The target is a bacterial uroporphyrin-III C-methyltransferase.

Target sequence: MPVTARRVYDEPTSDDGVRVLVDRIWPRGLTKEAARLDEWIKDVAPSAELRVWYGHVPERFPEFRSRYLAELAEPRRQAALQHLRDLSKQGRLTLLTATKDVEHSNAAVLAEVLSDS

Starting minibinder sequence: QSPEALLAYFQKAIEDGSNPALLKKFIAFLDKEGEKESEERRKTGGEGDDPELIDEEYYDKIYYKIIEKFVKYLKSQ

The two are predicted to dock like this:
């Protein structure tokens, strides 16, 4: 099934399927009820070090992607990544992020990785 | 130094590998304190956060708070 990335503040749609937050930090101004999440899998999010380095600089996205892919290859993240793969095989999976520029986000990188499986 | 200047310093240190001993301490502190900040917001739904903040400002404010705690931590050693 396709894996998509959306902003957590966008209205849920019936096409979202399973909704998973993949940020490390809980979104601002959003209650658990309003978020309508099925899961919060922060173990798959970029390290705090990588997030600080990226600093929301879109020009850094290619290198951010490369460094994040290397983090995802680490054993401690592989269980979380496999769980996301299993969810995507069972139906539509929507990865959620608070990042406004979703196309240059961790959620976009994850959606790409999971779509290649 | 201001929290803004210290954040920029650590961003550069991550990039070029300068001051690796201090950076290692900062990253460990950031991981621990960042988890605390995230869990608090999960519990409260972020009721204390300004809902008008853009995403970048929100993360910066969290990092500034952690950096201020880090400076106090270093002084206490």
């Amino acid at each position: 099934m396709p894996v998509t990335a959306r902003r957590v503040y966008d209205e849920p749609t019936s096409d979202d399927g399973v909704r998973v937050l993949v940020d490390r930090i809980w979104p601002r101004g959003l209650t658990k009820e309003a978020a309508r999440l099925d899961e919060w899998i922060k173990d798959v999010a970029p390290s705090a070090e990588l997030r600080v380095w990226y600093g929301h600089v879109p020009e850094r996205f290619p290198e951010f992607r490369s460094r994040y892919l290397a983090e995802l290859a680490e054993p401690r993240r592989q269980a979380a990544l496999q769980h996301l793969r299993d969810l995507s095989k069972q139906g539509r999976l929507t990865l959620l992020t608070a990042t406004k520029d979703v196309e240059h986000s961790n959620a976009a990188v994850l959606a790409e990785v999971l779509s290649d499986s | 130094q201001s929290p803004e200047a210290l954040l920029a310093y650590f961003q550069k240190a991550i990039e070029d590998g300068s001051n690796p001993a201090l950076l290692k301490k900062f990253i460990a502190f950031l991981d621990k304190e960042g988890e605390k900040e995230s869990e608090e917001r999960r519990k409260t739904g972020g009721e204390g956060d300004d809902p008008e903040l853009i995403d970048e400002e929100y993360y910066d404010k969290i990092y500034y708070k952690i950096i201020e705690k880090f400076v106090k931590y270093l002084k206490s050693q």

All structures and binding outcomes here are computed predictions, untested by experiment.

We begin with Asp49, a binder loop residue that only grazes the target's Arg28. Does replacing Asp49 with Glu improve binding?

Prediction: No, modelled binding stays about the same. The longer acid still hardly reaches Arg28. The starting design remains our template, the best design so far, on which each step builds.

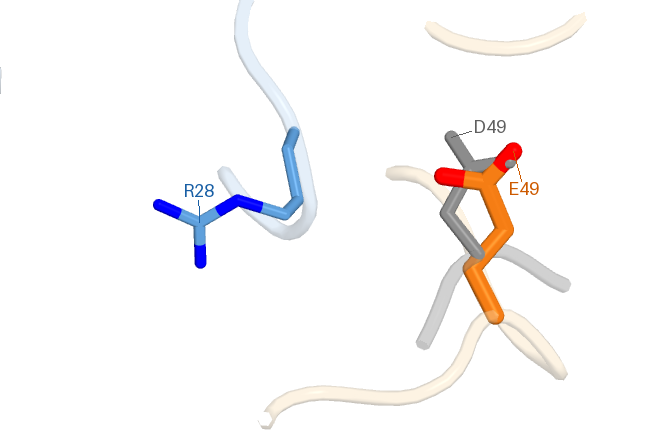
Asp49 to Glu beside target Arg28, with the old side chain gray, the new one orange and the target blue. Each close-up shows one of several predicted models, with close polar atoms joined by dashes; the text follows the consensus of the predictions, so the two can differ.

In the binder's first helix, Glu15 brushes the target's Trp53. Does the Glu15 to Asp variant bind more tightly than the template?

Prediction: No, it is expected to bind less tightly. Asp15 packs against Trp53 and forms a salt bridge with target Arg67, but binder Asp55 loses its contacts with target Thr99 and the Lys100 backbone. Those losses may outweigh the local gain.

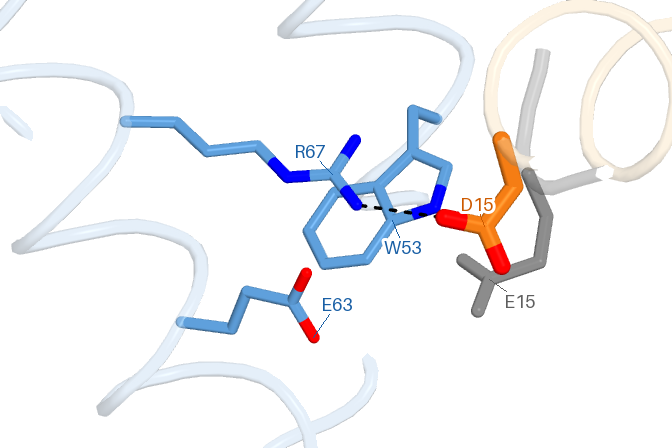
Glu15 to Asp, with target Trp53, Glu63 and Arg67.

Tyr58, in the binder's third helix, lies against target Ile25, Pro27 and Arg28 and hydrogen-bonds to the backbone of Trp26. Does Tyr58 to Glu strengthen or weaken binding?

Prediction: Neither; computed binding is about level, and Tyr58 stays. Glu58 keeps only the Arg28 contact, but the binder shifts and its Ser38 and Arg41 make new contacts with Trp26, perhaps compensating for the missing ring.

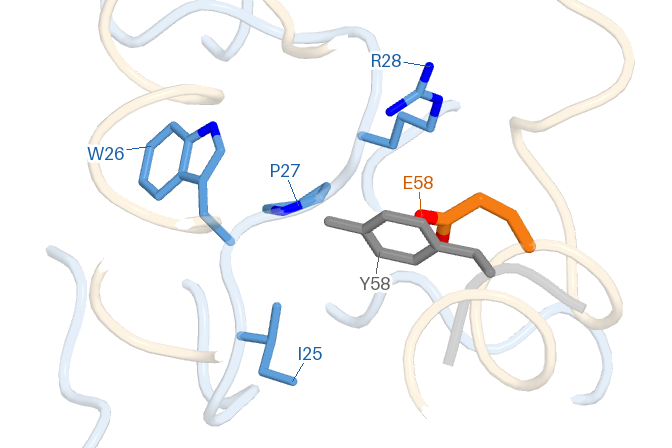
Tyr58 to Glu, with target Ile25, Trp26, Pro27 and Arg28.

The binder's Leu7, in the first helix, lightly touches target Val52, while its Glu39, in the second, has no steady partner. Do Leu7 to Asp and Glu39 to Asp together improve recognition of the target?

Prediction: No, predicted recognition is far worse, and the binder cannot be placed reliably. A charge at a hydrophobic position could be costly, and aspartate is a poor helix former, but this step cannot separate the two replacements.

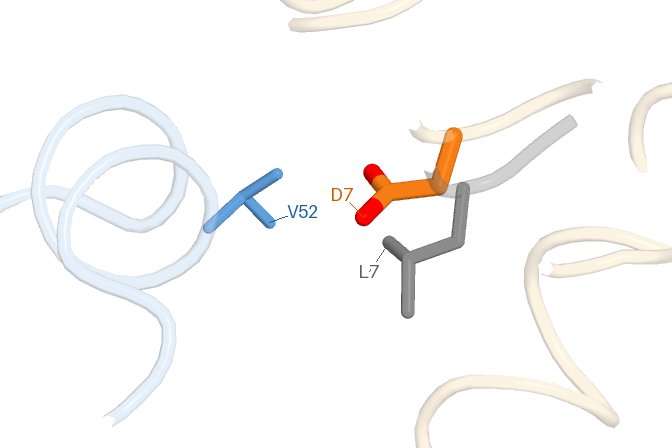
Leu7 to Asp near target Val52, with the variant laid onto the template's pose.

Ile14, in the binder's first helix, nestles against target Glu49, Val52 and Trp53. Does Ile14 to His make it bind better?

Prediction: No, modelled binding is much worse. His14 makes only a glancing contact with Glu49, and binder Tyr59 loses target His56. A flat, polar ring probably suits this largely hydrophobic patch poorly.

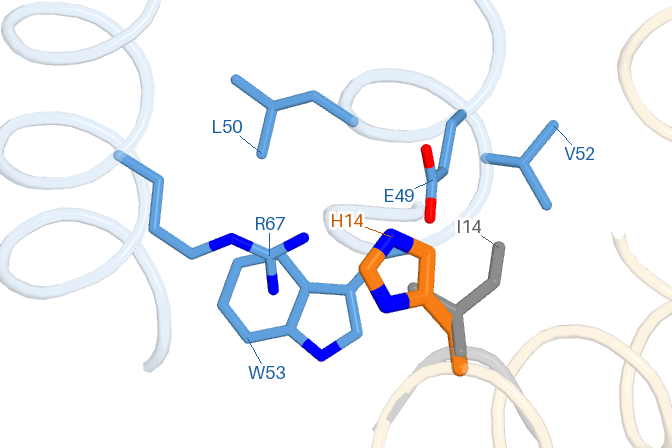
Ile14 to His, with target Glu49, Leu50, Val52, Trp53 and Arg67.

The binder's loop residue Gly46 just reaches target Gly29. Does the Gly46 to Thr variant hold the target more tightly?

Prediction: No, about as tightly in the model, so the template stands. Thr46 skims target Gly29 and Leu30. Binder Ile54 gains contacts with target Arg7 and Tyr9 while binder Asp55 loses its salt bridge to Arg7, and such trades may cancel.

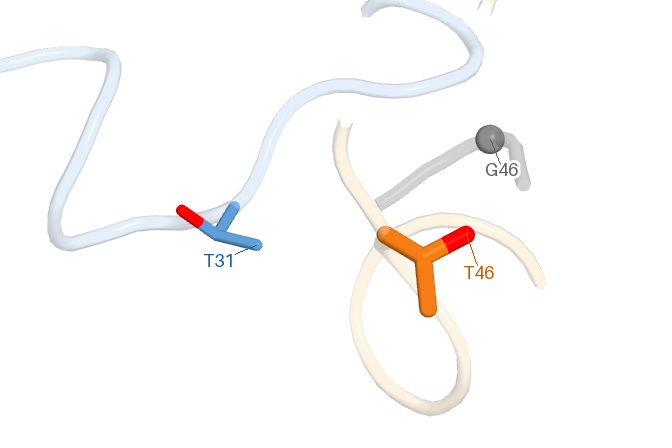
Gly46 to Thr near target Thr31, with the old binder laid onto the new pose.

Arg42, in the binder's second helix, rests on target Trp26 and Trp40. Is Arg42 to Phe likely to strengthen or weaken binding?

Prediction: Neither; predicted binding hardly moves, and the replacement is set aside. Phe42 meets both tryptophans and target Lys32, as an aromatic ring might be expected to. Binder Tyr58 and Tyr59 lose some packing, possibly offsetting any benefit.

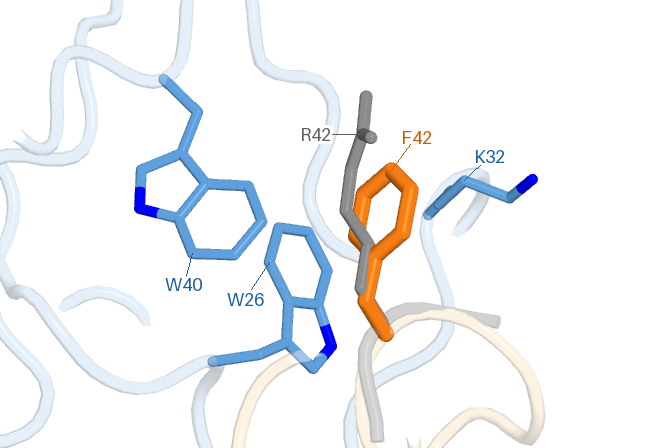
Arg42 to Phe, with target Trp26, Lys32 and Trp40.

Return to binder Ile14, on target Glu49, Val52 and Trp53. Does Ile14 to Phe confer better recognition?

Prediction: No, computed recognition falls sharply, and no trustworthy bound arrangement emerges. Phenylalanine is hydrophobic too, so the likely problem is the bulk and shape of its ring.

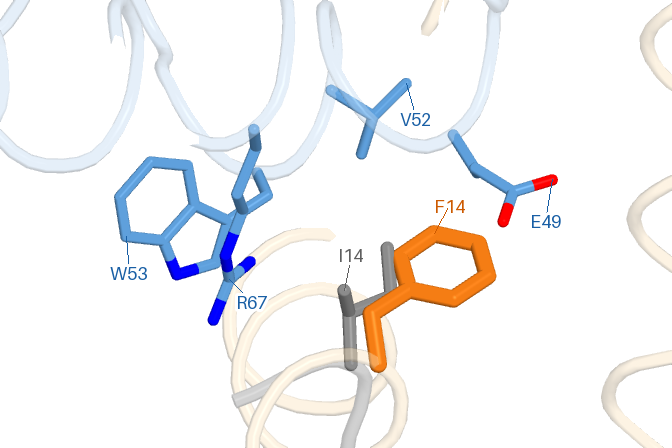
Ile14 to Phe, with target Glu49, Val52, Trp53 and Arg67.

Against that same target patch, does the binder's Ile14 to Val give better binding?

Prediction: No, it is predicted to bind worse. Val14 keeps target Glu49 and Trp53 but, being a carbon shorter, loses Val52. The penalty is milder than for either ring, suggesting that the site prefers a branched aliphatic chain with isoleucine's reach.

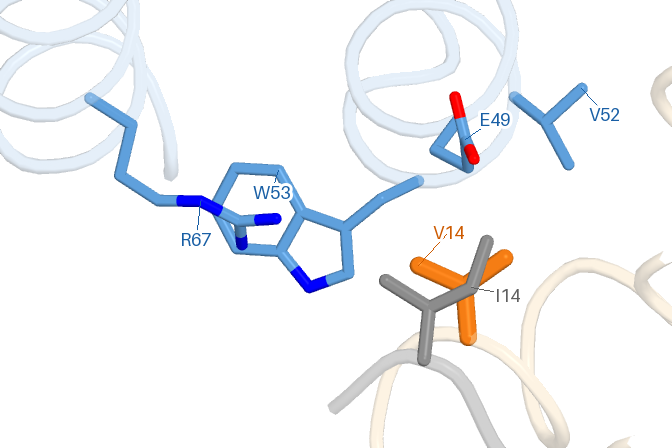
Ile14 to Val, with target Glu49, Val52, Trp53 and Arg67.

Gly34, in the binder's second helix, scarcely meets target Ile25, and Glu56, in its third, leans on target His56. With Gly34 to Glu and Glu56 to Gln, does the variant bind more tightly than the template?

Prediction: Yes, more tightly in the model, and it becomes the template. Glu34 packs against Ile25 and forms a salt bridge with target Arg51, while Gln56 only brushes target Gly55 and His56. Binder Glu35 now pairs with target Arg24, and binder Tyr63 hydrogen-bonds to Arg51. Filling the space beside an arginine with an acid plausibly helps, though neither replacement is tested alone.

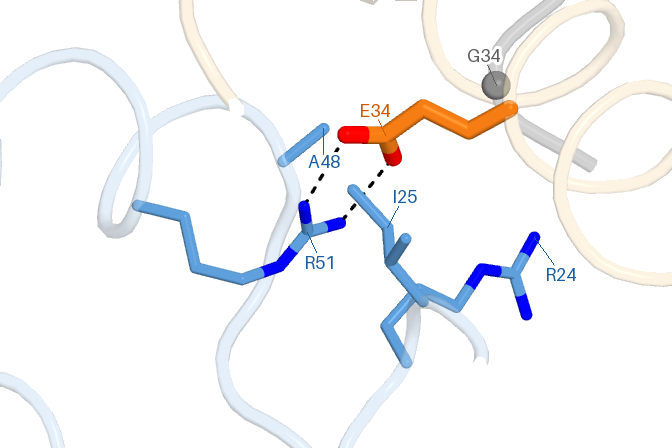
Gly34 to Glu, with target Arg24, Ile25, Ala48 and Arg51.

In this template, binder Glu15 forms a salt bridge with target Arg60. Does Glu15 to Gln strengthen or weaken binding?

Prediction: It is expected to strengthen it, and Gln15 joins the template. The amide gives up the salt bridge but packs against target Trp53 and hydrogen-bonds to it. Aspartate also packed there, in the earlier template, yet fared worse, so glutamine's length, neutrality or hydrogen bond may matter more than contact alone.

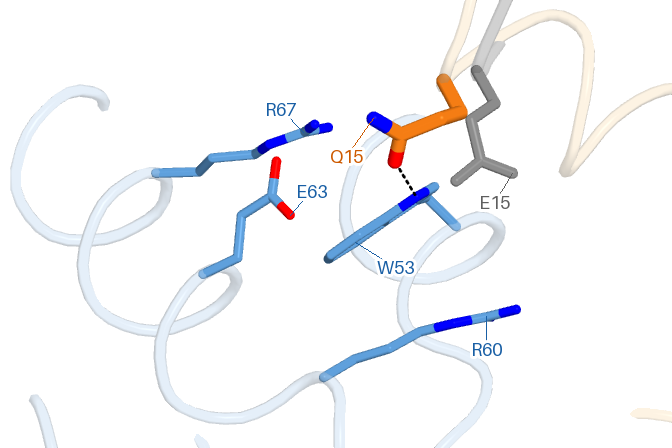
Glu15 to Gln, with target Trp53, Arg60, Glu63 and Arg67.

Tyr63, in the binder's third helix, hydrogen-bonds to target Arg51 and covers Val52. Does Tyr63 to Leu improve recognition?

Prediction: No, modelled recognition worsens. Leu63 has no hydroxyl to offer Arg51 and hardly reaches Val52, so tyrosine's length and polar tip probably both contribute.

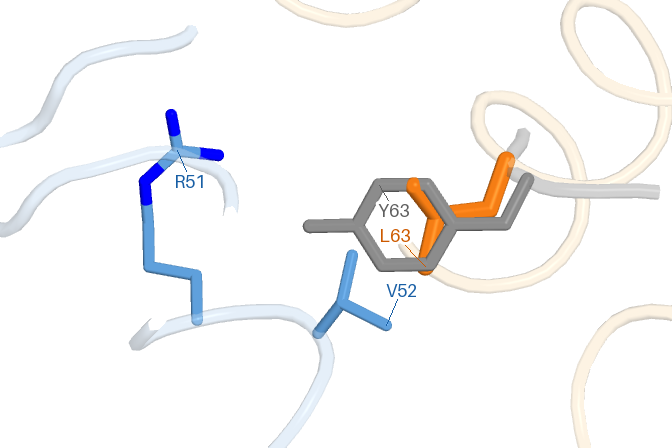
Tyr63 to Leu, with target Arg51 and Val52.

Asp55, in the same binder helix, forms a salt bridge with target Arg28, sits against His56, Thr99 and Lys100, and hydrogen-bonds to the Lys100 backbone. Does Asp55 to Tyr make binding better?

Prediction: No, predicted binding is worse. Tyr55 contacts target Ala98 and hydrogen-bonds to Thr99, but the salt bridge and backbone bond disappear. A large neutral ring seems a poor substitute for a compact acid among these basic loops.

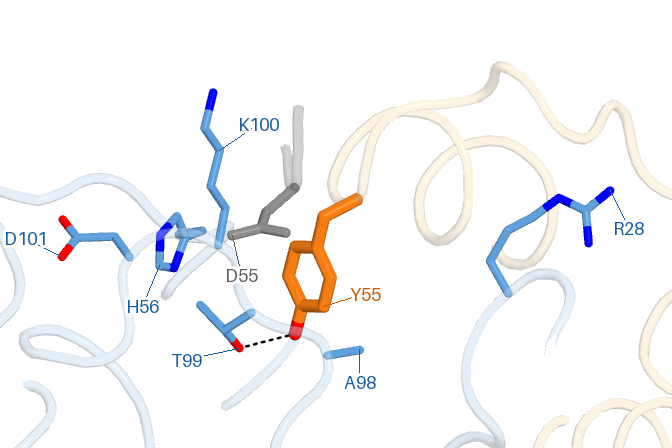
Asp55 to Tyr, with target Arg28, His56 and Ala98 through Asp101.

Binder Leu7 still grazes target Val52, and binder Arg42 lies on target Trp26 and Trp40, near the like charge of Lys32. Do Leu7 to Met and Arg42 to Leu give tighter binding than the template?

Prediction: No, computed binding is about as tight, and neither is kept. Met7 settles onto Val52, while Leu42 removes the charge and keeps Trp26 but loses Trp40. The gains and losses may balance.

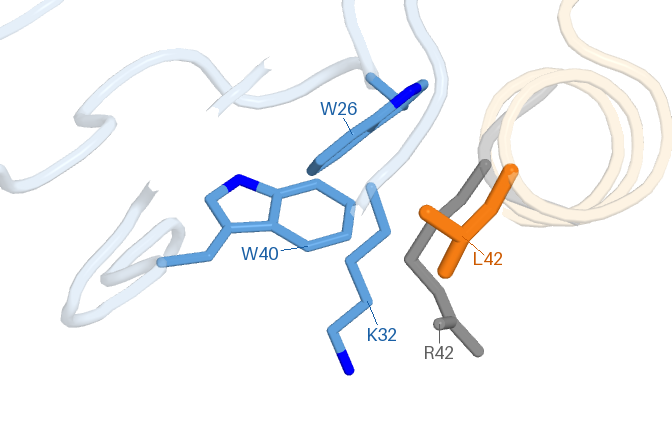
Arg42 to Leu, with target Trp26, Lys32 and Trp40.

Consider binder Asp55 again, engaged with target Arg28, His56, Thr99 and Lys100. Will Asp55 to Gln strengthen or weaken binding?

Prediction: It weakens modelled binding. Gln55 touches only target Ala98. With tyrosine also unfavorable, the position appears to need aspartate's charge, its short reach, or both.

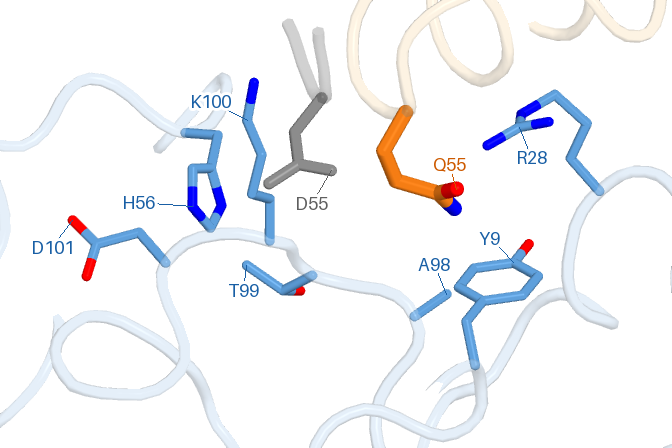
Asp55 to Gln, with target Tyr9, Arg28, His56 and Ala98 through Asp101.

Binder Arg42 remains on target Trp26 and Trp40, close to Lys32. Does Arg42 to Gln confer improved recognition?

Prediction: Yes, predicted recognition improves, and Gln42 enters the template. It keeps both tryptophans, and its backbone hydrogen-bonds to that of Lys32. The binder loop changes partners too, with Glu47 bonding to the backbone of target Gly29 and Asp49 pairing with target Arg7. Relief of charge repulsion is unlikely to be the whole reason, since the phenylalanine and leucine variants also removed the charge without a gain. Glutamine may additionally permit a better backbone fit.

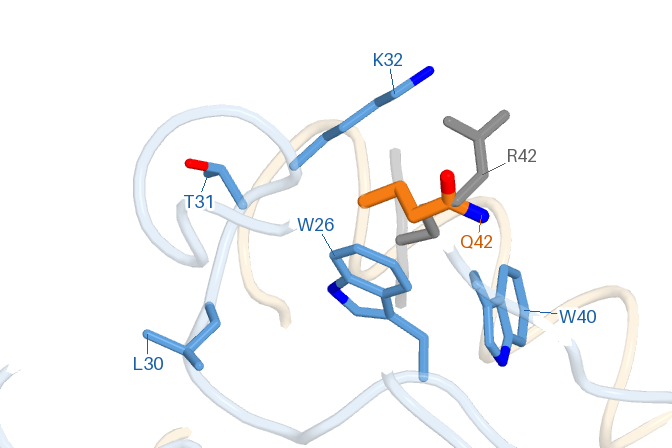
Arg42 to Gln, with target Trp26, Leu30, Thr31, Lys32 and Trp40.

Asp60, in the binder's third helix, makes no lasting contact with the target. Does Asp60 to Lys improve binding?

Prediction: No, expected binding stays about the same, and Asp60 is retained. Lys60 finds no steady partner either, which probably explains why reversing the charge matters so little.

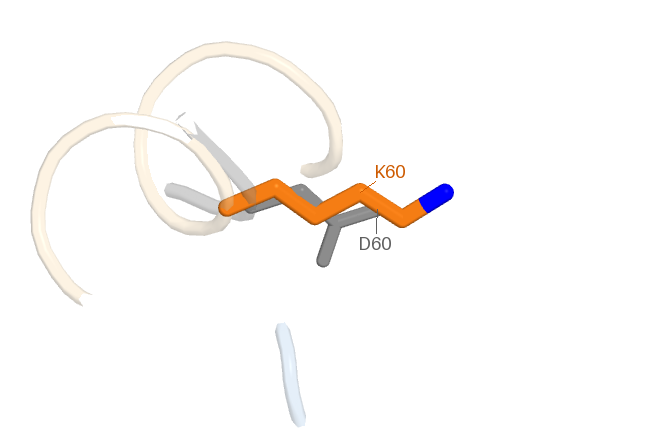
Asp60 to Lys, with no target residue near enough to draw.

The best design carries Glu15 to Gln, Gly34 to Glu, Arg42 to Gln and Glu56 to Gln. Its interface is modelled with confidence, and it is predicted to bind far better than the starting design.

Final sequence: QSPEALLAYFQKAIQDGSNPALLKKFIAFLDKEEEKESEERQKTGGEGDDPELIDQEYYDKIYYKIIEKFVKYLKSQ

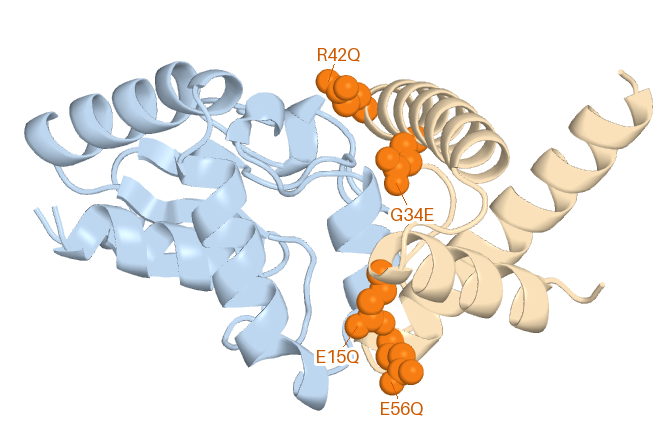
The final complex, with the target pale blue, the binder pale orange and the replaced side chains as orange spheres.

So what does this target want from a binder? On the target helix bearing Glu49, Val52 and Trp53, the predictions favor isoleucine at binder position 14, with binder Gln11 and Tyr63 also against Val52. They prefer glutamine to either acid at position 15, although its Trp53 contact, like the bond from Tyr63 to target Arg51, is not evident in the final model.

Elsewhere they favor a short acid at binder position 55, bonding to the backbone of target Lys100 and Asp101, and glutamine at 42, across target Trp26 and Trp40. Binder Glu34, supported only in combination with Gln56, meets target Arg51, while binder Glu35 pairs with target Arg24 and Lys42.

The predictions argue against rings or a shorter chain at binder position 14, longer neutral residues at 55, leucine at 63, and aspartates at 7 and 39 together. They are indifferent to the replacements tried at 46, 49, 58 and 60. Above all, they favor judging the whole interface, because a new contact in one place often comes with a loss in another.